# Mutating a nanobody against very short patch repair endonuclease

The target was very short patch repair endonuclease: MARIKAKEHVSPERSAQMALVKGKNTKPELRVRRALHAAGFRYRLHDKSLPGHPDIVFRSRKTVIFVHGCFWHRHSDPNCKLARLPKSRLEFWEPKLDANAARDRRNKALLEEAGWKVITIWECQTTPSTIQSTIANTKKQLEYITSNNDASKTPSV

The starting nanobody, numbered sequentially along its chain, was: QLQLVESGGGLVQPGGSLRLSCEASGFTVSDYYMGWYRQAPGKQRELVAFILSDGETIYADSVKGRFTISRDNAKNTVYLQMNSLRPEDTAIYYCAKLLDPFGNPFLEDSLYWGKGTPVTVSS

Backbone model:
């Protein structure tokens, strides 16, 4: 009875269907987690004790990663096509999205005040054409933070 | 496989009510952002109502106060209660699932679509 159940609820037909969905519909967070894990990084997920419940937590590096949807978190990059709003619906959506962006800024500030480094990865940076560049940059940030954060090591609070 | 089956459309007089249903299979509706969209003849498809995975609801200005999106997680079904119907509400109504919770609900490629159910509001 010690077998993992993944193979039981993933039949050959369902596995083929899931592969099609995975190839098109993979969550940006999962893409980032898989790529970081493949690069040899180990981390914790969704720490609810931290402001904003960061998606990925590197406790030994005192670093968090948020993986933000471009629409829902209002990615401001003018080259980002995923954040587009229709002009005729701004009154309804704009306050909602602005509140999300304000909450993101507050959570980032709280984390930085507590000595955490905050890395944000946007949905548009996790596509097949952008993910390798994104992970390479993230890897550099993680390695730089480790070498520079020795004095701000793990708070015991 | 993913499937969205809309029902409940039909012909109704102005001021009348209809309740649209969208039965989902192949996924759990409460895990995703779900919406109702409509397309009137000669017009682009537009967002009508949206329900987030946490249950928060968002409406187009044109239907706010008259339409209510809801879901029944036990039946894996999303509803659109449409009250005080007007001729301008005449359209094919589509249930849609956001493919990824991070997706943009205004980009058609971000959504998985049902086949639609026609609604006609006419005297």
């Amino acid at each position: 009875m010690a077998r993992i159940k993944a193979k039981e609820h993933v039949s050959p037909e369902r596995s083929a269907q899931m592969a099609l969905v995975k190839g098109k519909n993979t969550k940006p967070e999962l893409r980032v987690r898989r790529a970081l894990h493949a690069a040899g990084f180990r981390y914790r997920l969704h720490d609810k004790s931290l402001p904003g419940h960061p998606d990925i937590v590197f406790r030994s590096r005192k670093t968090v990663i948020f993986v933000h949807g471009c629409f829902w978190h209002r990615h401001s990059d003018p080259n980002c096509k995923l954040a587009r709003l229709p002009k005729s619906r701004l009154e309804f959506w704009e306050p909602k999205l602005d509140a999300n962006a304000a909450r993101d800024r507050r959570n980032k500030a709280l984390l930085e005040e507590a000595g955490w480094k905050v890395i944000t990865i946007w949905e548009c940076q996790t596509t097949p054409s952008t993910i390798q560049s994104t992970i390479a940059n993230t890897k550099k940030q993680l390695e730089y933070i480790t070498s520079n954060n020795d004095a701000s090591k793990t708070p015991s609070v | 496989q993913l499937q969205l089956v809309e029902s409940g459309g039909g012909l109704v007089q102005p001021g009348g009510s209809l309740r649209l249903s969208c039965e989902a299979s192949g996924f759990t509706v409460s895990d995703y952002y779900m919406g109702w969209y409509r397309q009137a003849p000669g017009k682009q498809r537009e967002l009508v109502a949206f329900i987030l995975s946490d249950g928060e609801t968002i409406y187009a200005d044109s239907v706010k106060g008259r339409f209510t999106i809801s879901r029944d997680n036990a039946k894996n079904t999303v509803y659109l209660q449409m009250n005080s119907l007007r001729p301008e509400d005449t359209a094919i109504y589509y249930c849609a699932k956001l493919l990824d919770p991070f997706g943009n609900p205004f980009l058609e490629d971000s959504l998985y679509w049902g086949k639609g159910t026609p609604v006609t509001v006419s005297s």

Every structure and every change in binding here was predicted by computer, and none was measured in the lab.

## Y33H

The first step was Y33H, in the binder's CDR1, where the tyrosine rested against the target's W72. Predicted binding improved after this mutation.

The histidine still met W72, while the binder's L47 lost contact with the target's W93, and its F50 with W72. A smaller ring may sit more comfortably beside the tryptophan, though the contacts alone did not explain the gain. This variant became the template, the best design so far and the base for the next mutation.

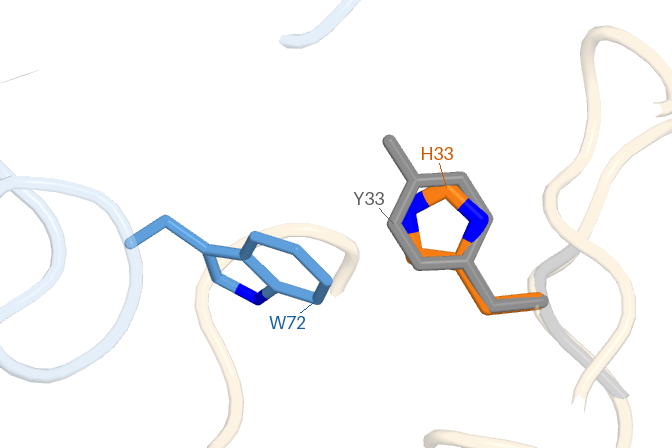
Y33H beside the target's W72, with the old side chain in gray, the new one in orange and the target residue in blue. Throughout, dashed lines are the polar contacts of just the one model drawn; the text counts only contacts that most of the models share.

## F50W

In CDR2, the binder's F50 lay against the target's W93. F50W was evaluated for its effect on binding, and the prediction was strongly unfavorable.

The tryptophan still reached W93, but the binder shifted: its L98 met the target's W72, and its F106 left the target's L85. The larger ring probably could not fit without displacing its neighbors. The template kept F50.

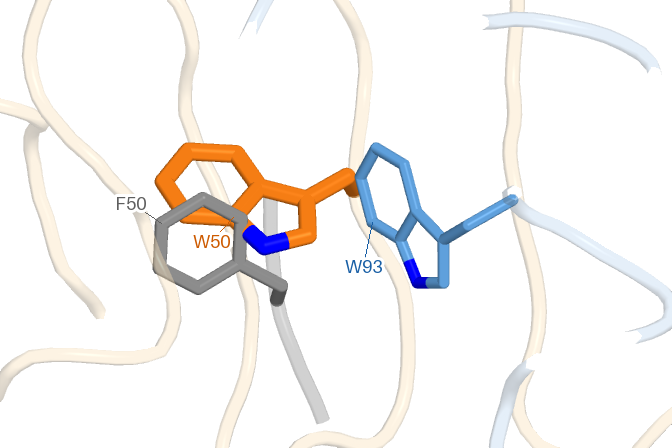
F50W next to the target's W93.

## F102L

Let's talk about F102L, in CDR3, where the phenylalanine touched the target's T26 and G69. It made no real difference to predicted binding.

Leucine kept both partners and added P28, and the binder's D100 gained a hydrogen bond to the backbone of the target's K27. Apparently an aliphatic side chain could cover this patch about as well as a plain aromatic ring. The template stayed as it was.

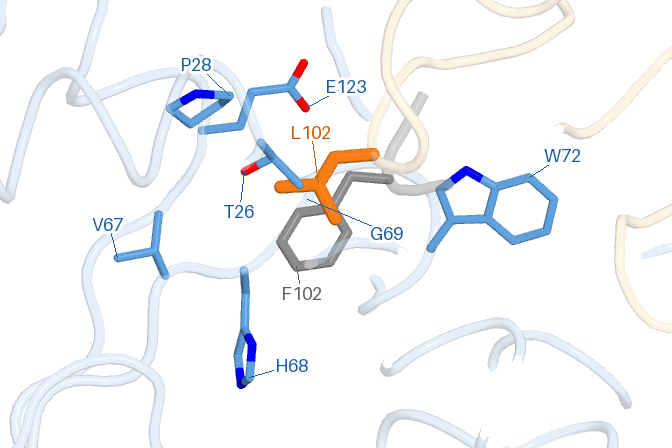
F102L among the target's T26, P28, V67, H68 and G69.

## L98M

L98M changed a CDR3 leucine that only grazed the target's W72. Should this mutation be made, the prediction ran, recognition of the target would continue essentially unaltered.

Methionine found no lasting partner, although the binder moved and its L47 regained the target's W93. With so little contact to begin with, there was presumably little to lose. The mutation was not kept.

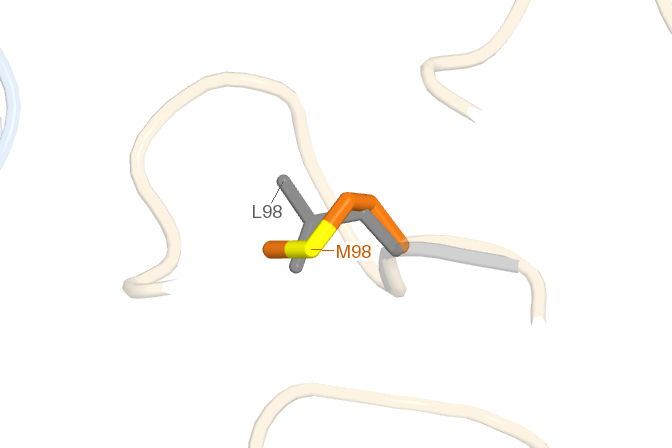
L98M, with no target residue near enough to be drawn.

## P105D

Next came P105D, at a CDR3 proline nestled against the target's F71 and W93. The predicted change in binding was a large decrease.

The variant could not be placed on the target with confidence, so its contacts could not be read. A charged carboxylate is costly to bury among aromatic rings, and removing proline also frees the backbone. Either could have contributed. The template retained P105.

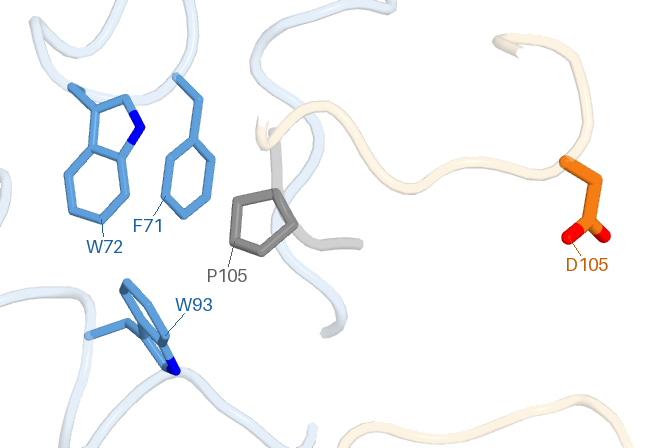
P105D with the target's F71, W72 and W93.

## L107I

Further along CDR3, L107 leaned on the target's L82. L107I, applied to the template, yielded a binder predicted to be roughly equivalent.

Isoleucine held on to L82, and in a shifted pose the binder's L47 and F102 picked up the target's W93 and P28, respectively. This hydrophobic contact seemed indifferent to where the side chain branched. The leucine stayed.

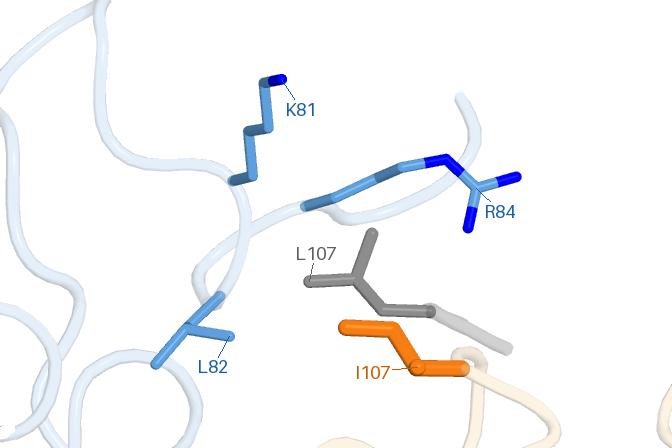
L107I near the target's K81, L82 and R84.

## I58T

Back in CDR2, I58 sat against F92 and W93, on a helix of the target. Computed binding after I58T remained comparable to the template's.

Threonine touched the same rings. As the binder resettled, its E56 gained the target's F92 and its F106 lost the target's L85. A smaller, more polar side chain appeared tolerable as long as it still reached the helix, but the mutation was not carried forward.

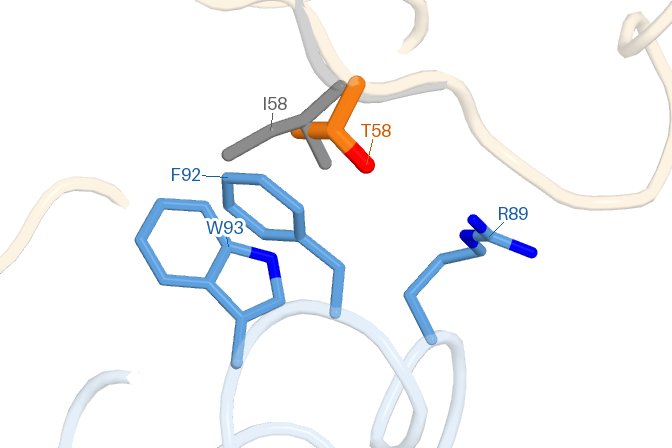
I58T facing the target's R89, F92 and W93.

## F27S

F27S replaced a CDR1 phenylalanine that had no stable contact with the target. Its effect on binding was modelled, and the call was neutral.

Serine made no stable contact either, and the only addition was between the binder's F102 and the target's P28. Even this large change in size probably mattered little because it lay outside the working interface. The template was unchanged.

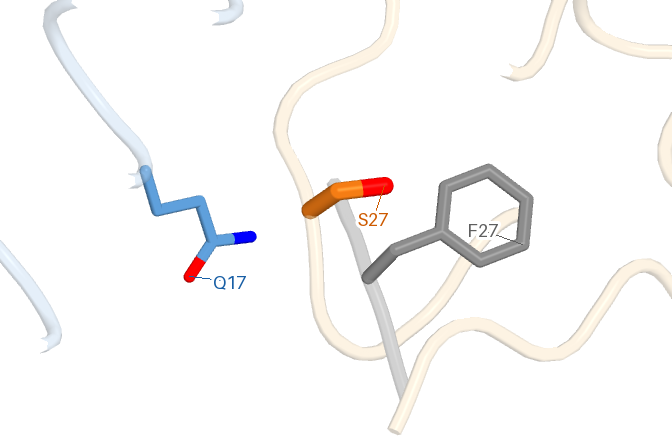
F27S with the target's Q17.

## I58M

Let's turn to I58M, again at the CDR2 isoleucine that lay on the target's F92 and W93. It helped predicted binding.

Methionine kept those contacts and extended to the target's K96. The pose adjusted, bringing the binder's L47 onto W93 and its Y59 onto F92. Since the shorter threonine had changed little, the likely advantage was a long, flexible side chain that could mold itself to the helix. I58M joined Y33H in the template.

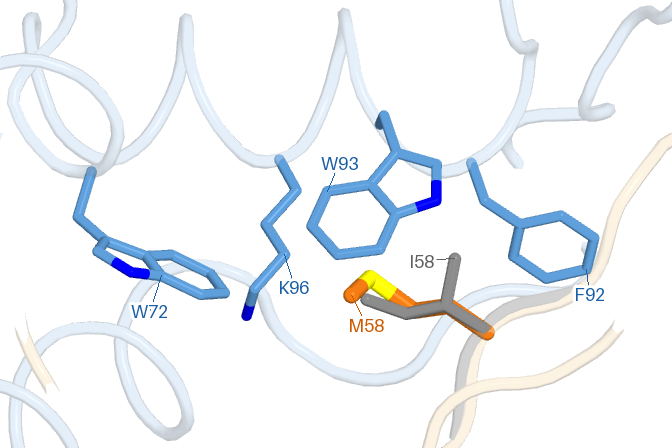
I58M among the target's W72, F92, W93 and K96.

## D54I and P101Q

This step paired D54I in CDR2 with P101Q in CDR3. D54 had no lasting partner, whereas P101 touched the target's G23 and made a backbone hydrogen bond to its W72. Should both mutations be made, recognition of the target was expected to deteriorate.

I54 remained out of contact, and Q101 kept the hydrogen bond but lost G23. The binder shifted so that its L2, L99 and Y112 met the target's V21, N25 and Q17, respectively, so added contacts did not guarantee a better prediction. An exposed isoleucine or a glutamine with no partner might have been the cost, but the two could not be separated. Neither was kept.

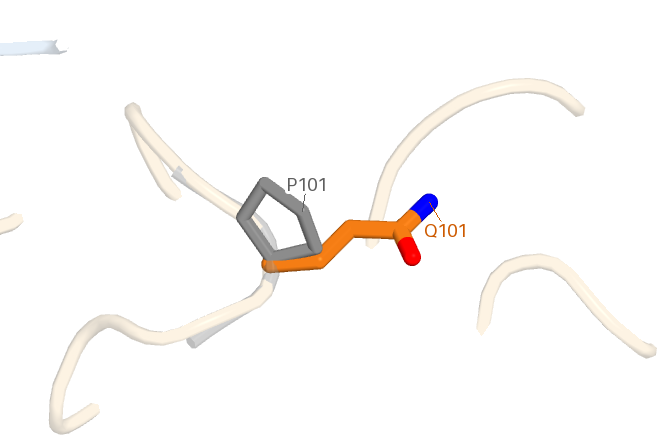
P101Q, with no target residue close enough to appear.

## L52F

L52F enlarged a CDR2 leucine that rested on the target's W72. For this mutation, the computed change in binding was a decrease.

Phenylalanine spanned the target's W72, F92, W93 and K96, but the binder moved. Its L47 came off W93, and its Y59 and K64 came off F92. Y59 gained a backbone hydrogen bond to the target's R89, while K64 ended up near that same positive charge. On this template, the losses and the repulsion may have outweighed the broader reach. The leucine stayed.

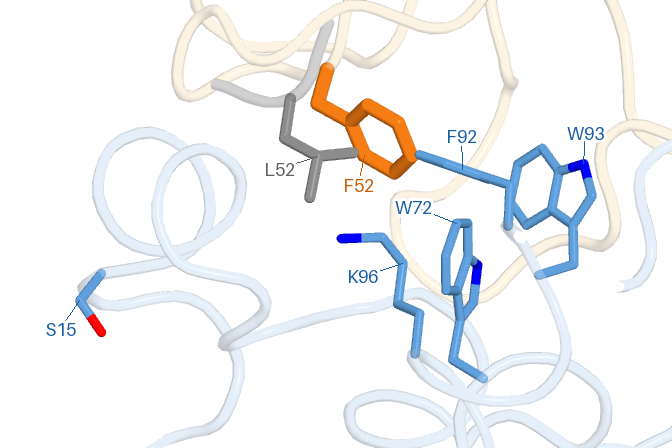
L52F with the target's W72, F92, W93 and K96.

## P105A

In the template, CDR3's P105 was now tucked among the target's F71, W72 and W93. P105A yielded a binder predicted to be far looser.

Alanine merely brushed F71 and W93. In the altered pose, the binder's E46 formed a salt bridge with the target's R89 and its F106 touched that arginine, while its Y59 lost the target's F92. Alanine carries no charge, so taken with P105D, this suggested that the proline ring itself mattered, by filling the aromatic cluster, shaping the loop or both. The mutation was dropped.

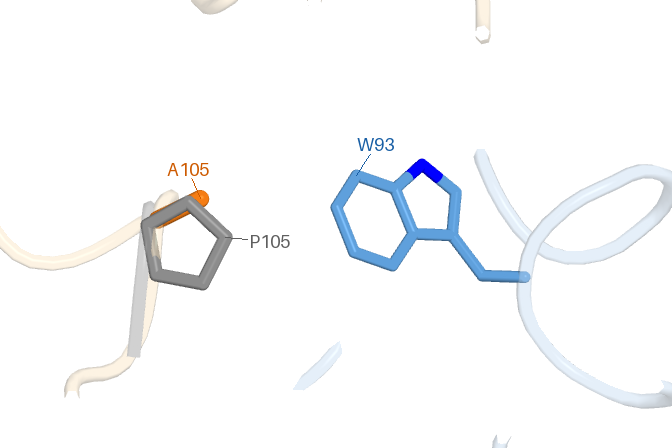
P105A beside the target's W93.

## P101E

P101E returned to the CDR3 proline that touched the target's G23 and bonded through its backbone to W72. Modelled binding improved after the change.

Glutamate preserved the hydrogen bond and formed a salt bridge with the target's K27. With a shift in pose, the binder's D100 and F102 also met K27, and F102 reached the target's V67. Glutamine, similar in size but neutral, had found no such partner, so charge pairing was the likely benefit. P101E entered the template.

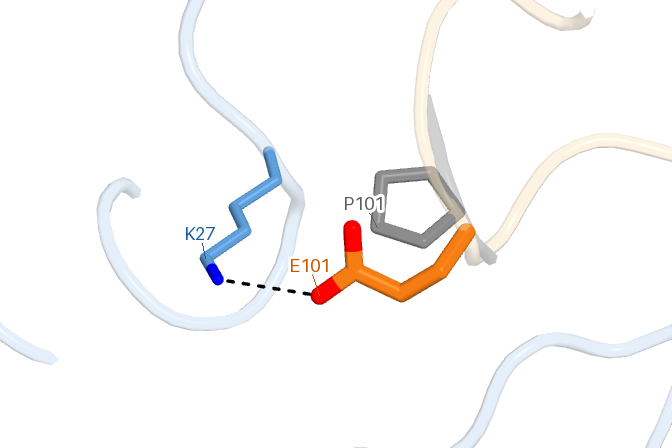
P101E next to the target's K27.

## H33Y and F102K

Here H33Y in CDR1 came together with F102K in CDR3. H33 touched the target's W72, and F102 lay across its K27, P28, E29, V67, H68 and G69. The pair was evaluated, and the predicted effect on binding was unfavorable.

Y33 still met W72. K102 hydrogen-bonded to the backbone of V67 but otherwise held only P28 and G69. Undoing the earlier gain at position 33 could have been enough, and a slender, positive lysine near the target's K27 may have added to the loss. The step did not distinguish them, and the template took neither.

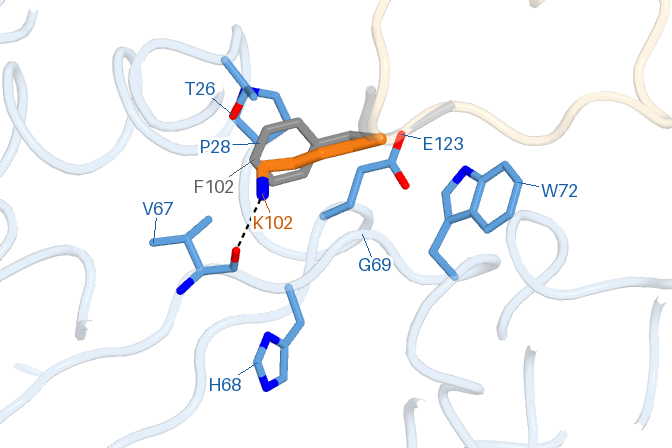
F102K among the target's T26, P28, V67, H68 and G69.

## L52F and F102Y

Let's take L52F together with F102Y. In CDR2, L52 rested on the target's W72, and in CDR3, F102 covered the target's K27 to E29 and V67 to G69. The pair helped predicted binding.

F52 again spanned the target's W72, F92, W93 and K96. Y102 covered much the same patch as before and now hydrogen-bonded to E29. As the pose changed, the binder's E56 met F92, its M58 reached the target's R89, and its Y59 made a backbone hydrogen bond to that arginine. The binder's L47, F50 and E56 no longer pressed against W93, W72 and K96, respectively.

Because L52F alone had been unfavorable, the tyrosine's hydroxyl was a tempting explanation. However, F102Y was never tried alone, and the template had since acquired P101E, so the credit belonged to the pair. Both were carried forward.

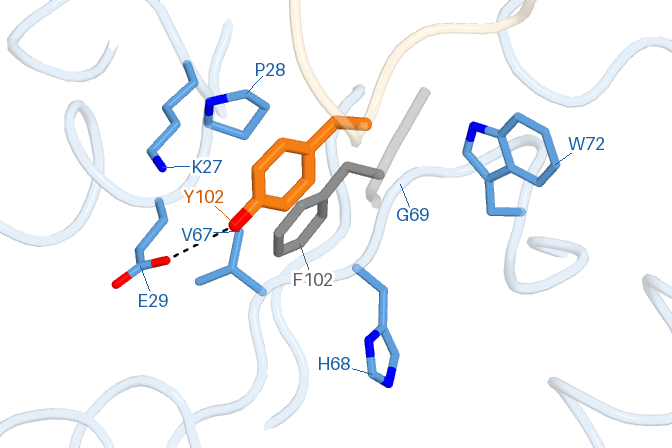
F102Y with the target's K27, P28, E29, V67, H68 and G69.

## Y59L

Y59L altered the CDR2 tyrosine whose backbone bonded to the target's R89. Were it made, recognition of the target was predicted to continue much as before.

Leucine kept that bond, and the binder's L99 gained a contact with the target's V21. An interaction made by the backbone presumably had little need of the ring. The template kept Y59.

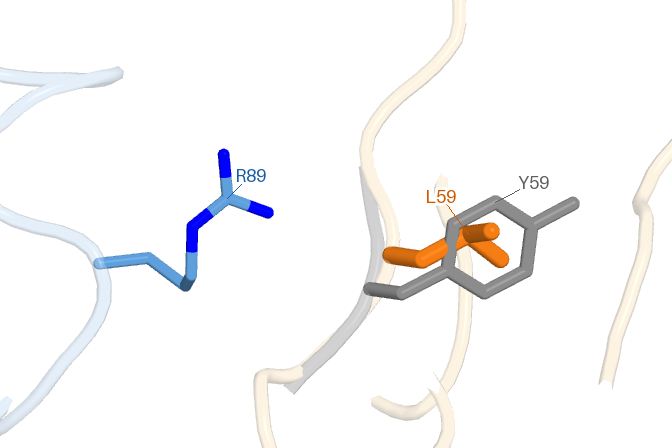
Y59L beside the target's R89.

## Y33H, L52F, I58M, P101E and F102Y together

The best design overall carried these five mutations. Its interface was modelled with confidence, and its predicted binding was far better than that of the starting nanobody.

Its sequence was: QLQLVESGGGLVQPGGSLRLSCEASGFTVSDYHMGWYRQAPGKQRELVAFIFSDGETMYADSVKGRFTISRDNAKNTVYLQMNSLRPEDTAIYYCAKLLDEYGNPFLEDSLYWGKGTPVTVSS

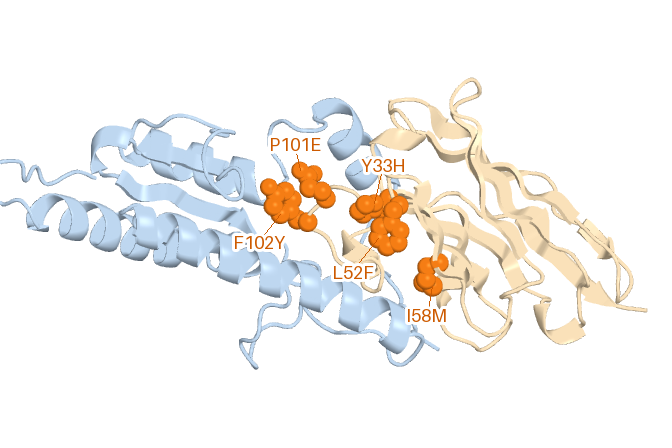
The whole final complex, with the target in pale blue, the binder in pale orange and the side chains changed by Y33H, L52F, I58M, P101E and F102Y as orange spheres.

So what did this target want? The predictions favored close cover of its aromatic residues F71, W72, F92 and W93. On the binder, that meant proline at 105, histidine over tyrosine at 33, phenylalanine at 50 and a flexible methionine at 58. The binder's G103, N104 and F106 were never varied, but supplied hydrogen bonds and further aromatic contact.

Beside that core, the predictions favored matched polar groups: glutamate at binder position 101 for the target's K27, and tyrosine at 102 within reach of the target's E29, the latter tested only alongside phenylalanine at 52. Binder positions 27, 59, 98 and 107 tolerated the mutations tried, without gain.

Above all, the predictions argued against replacing the binder's P105 or enlarging its F50 to tryptophan. They also disfavored L52F on its own, D54I with P101Q, and H33Y with F102K. Extra contacts were a poor guide by themselves, and what seemed to count was whether a side chain's size and charge suited the surface it faced.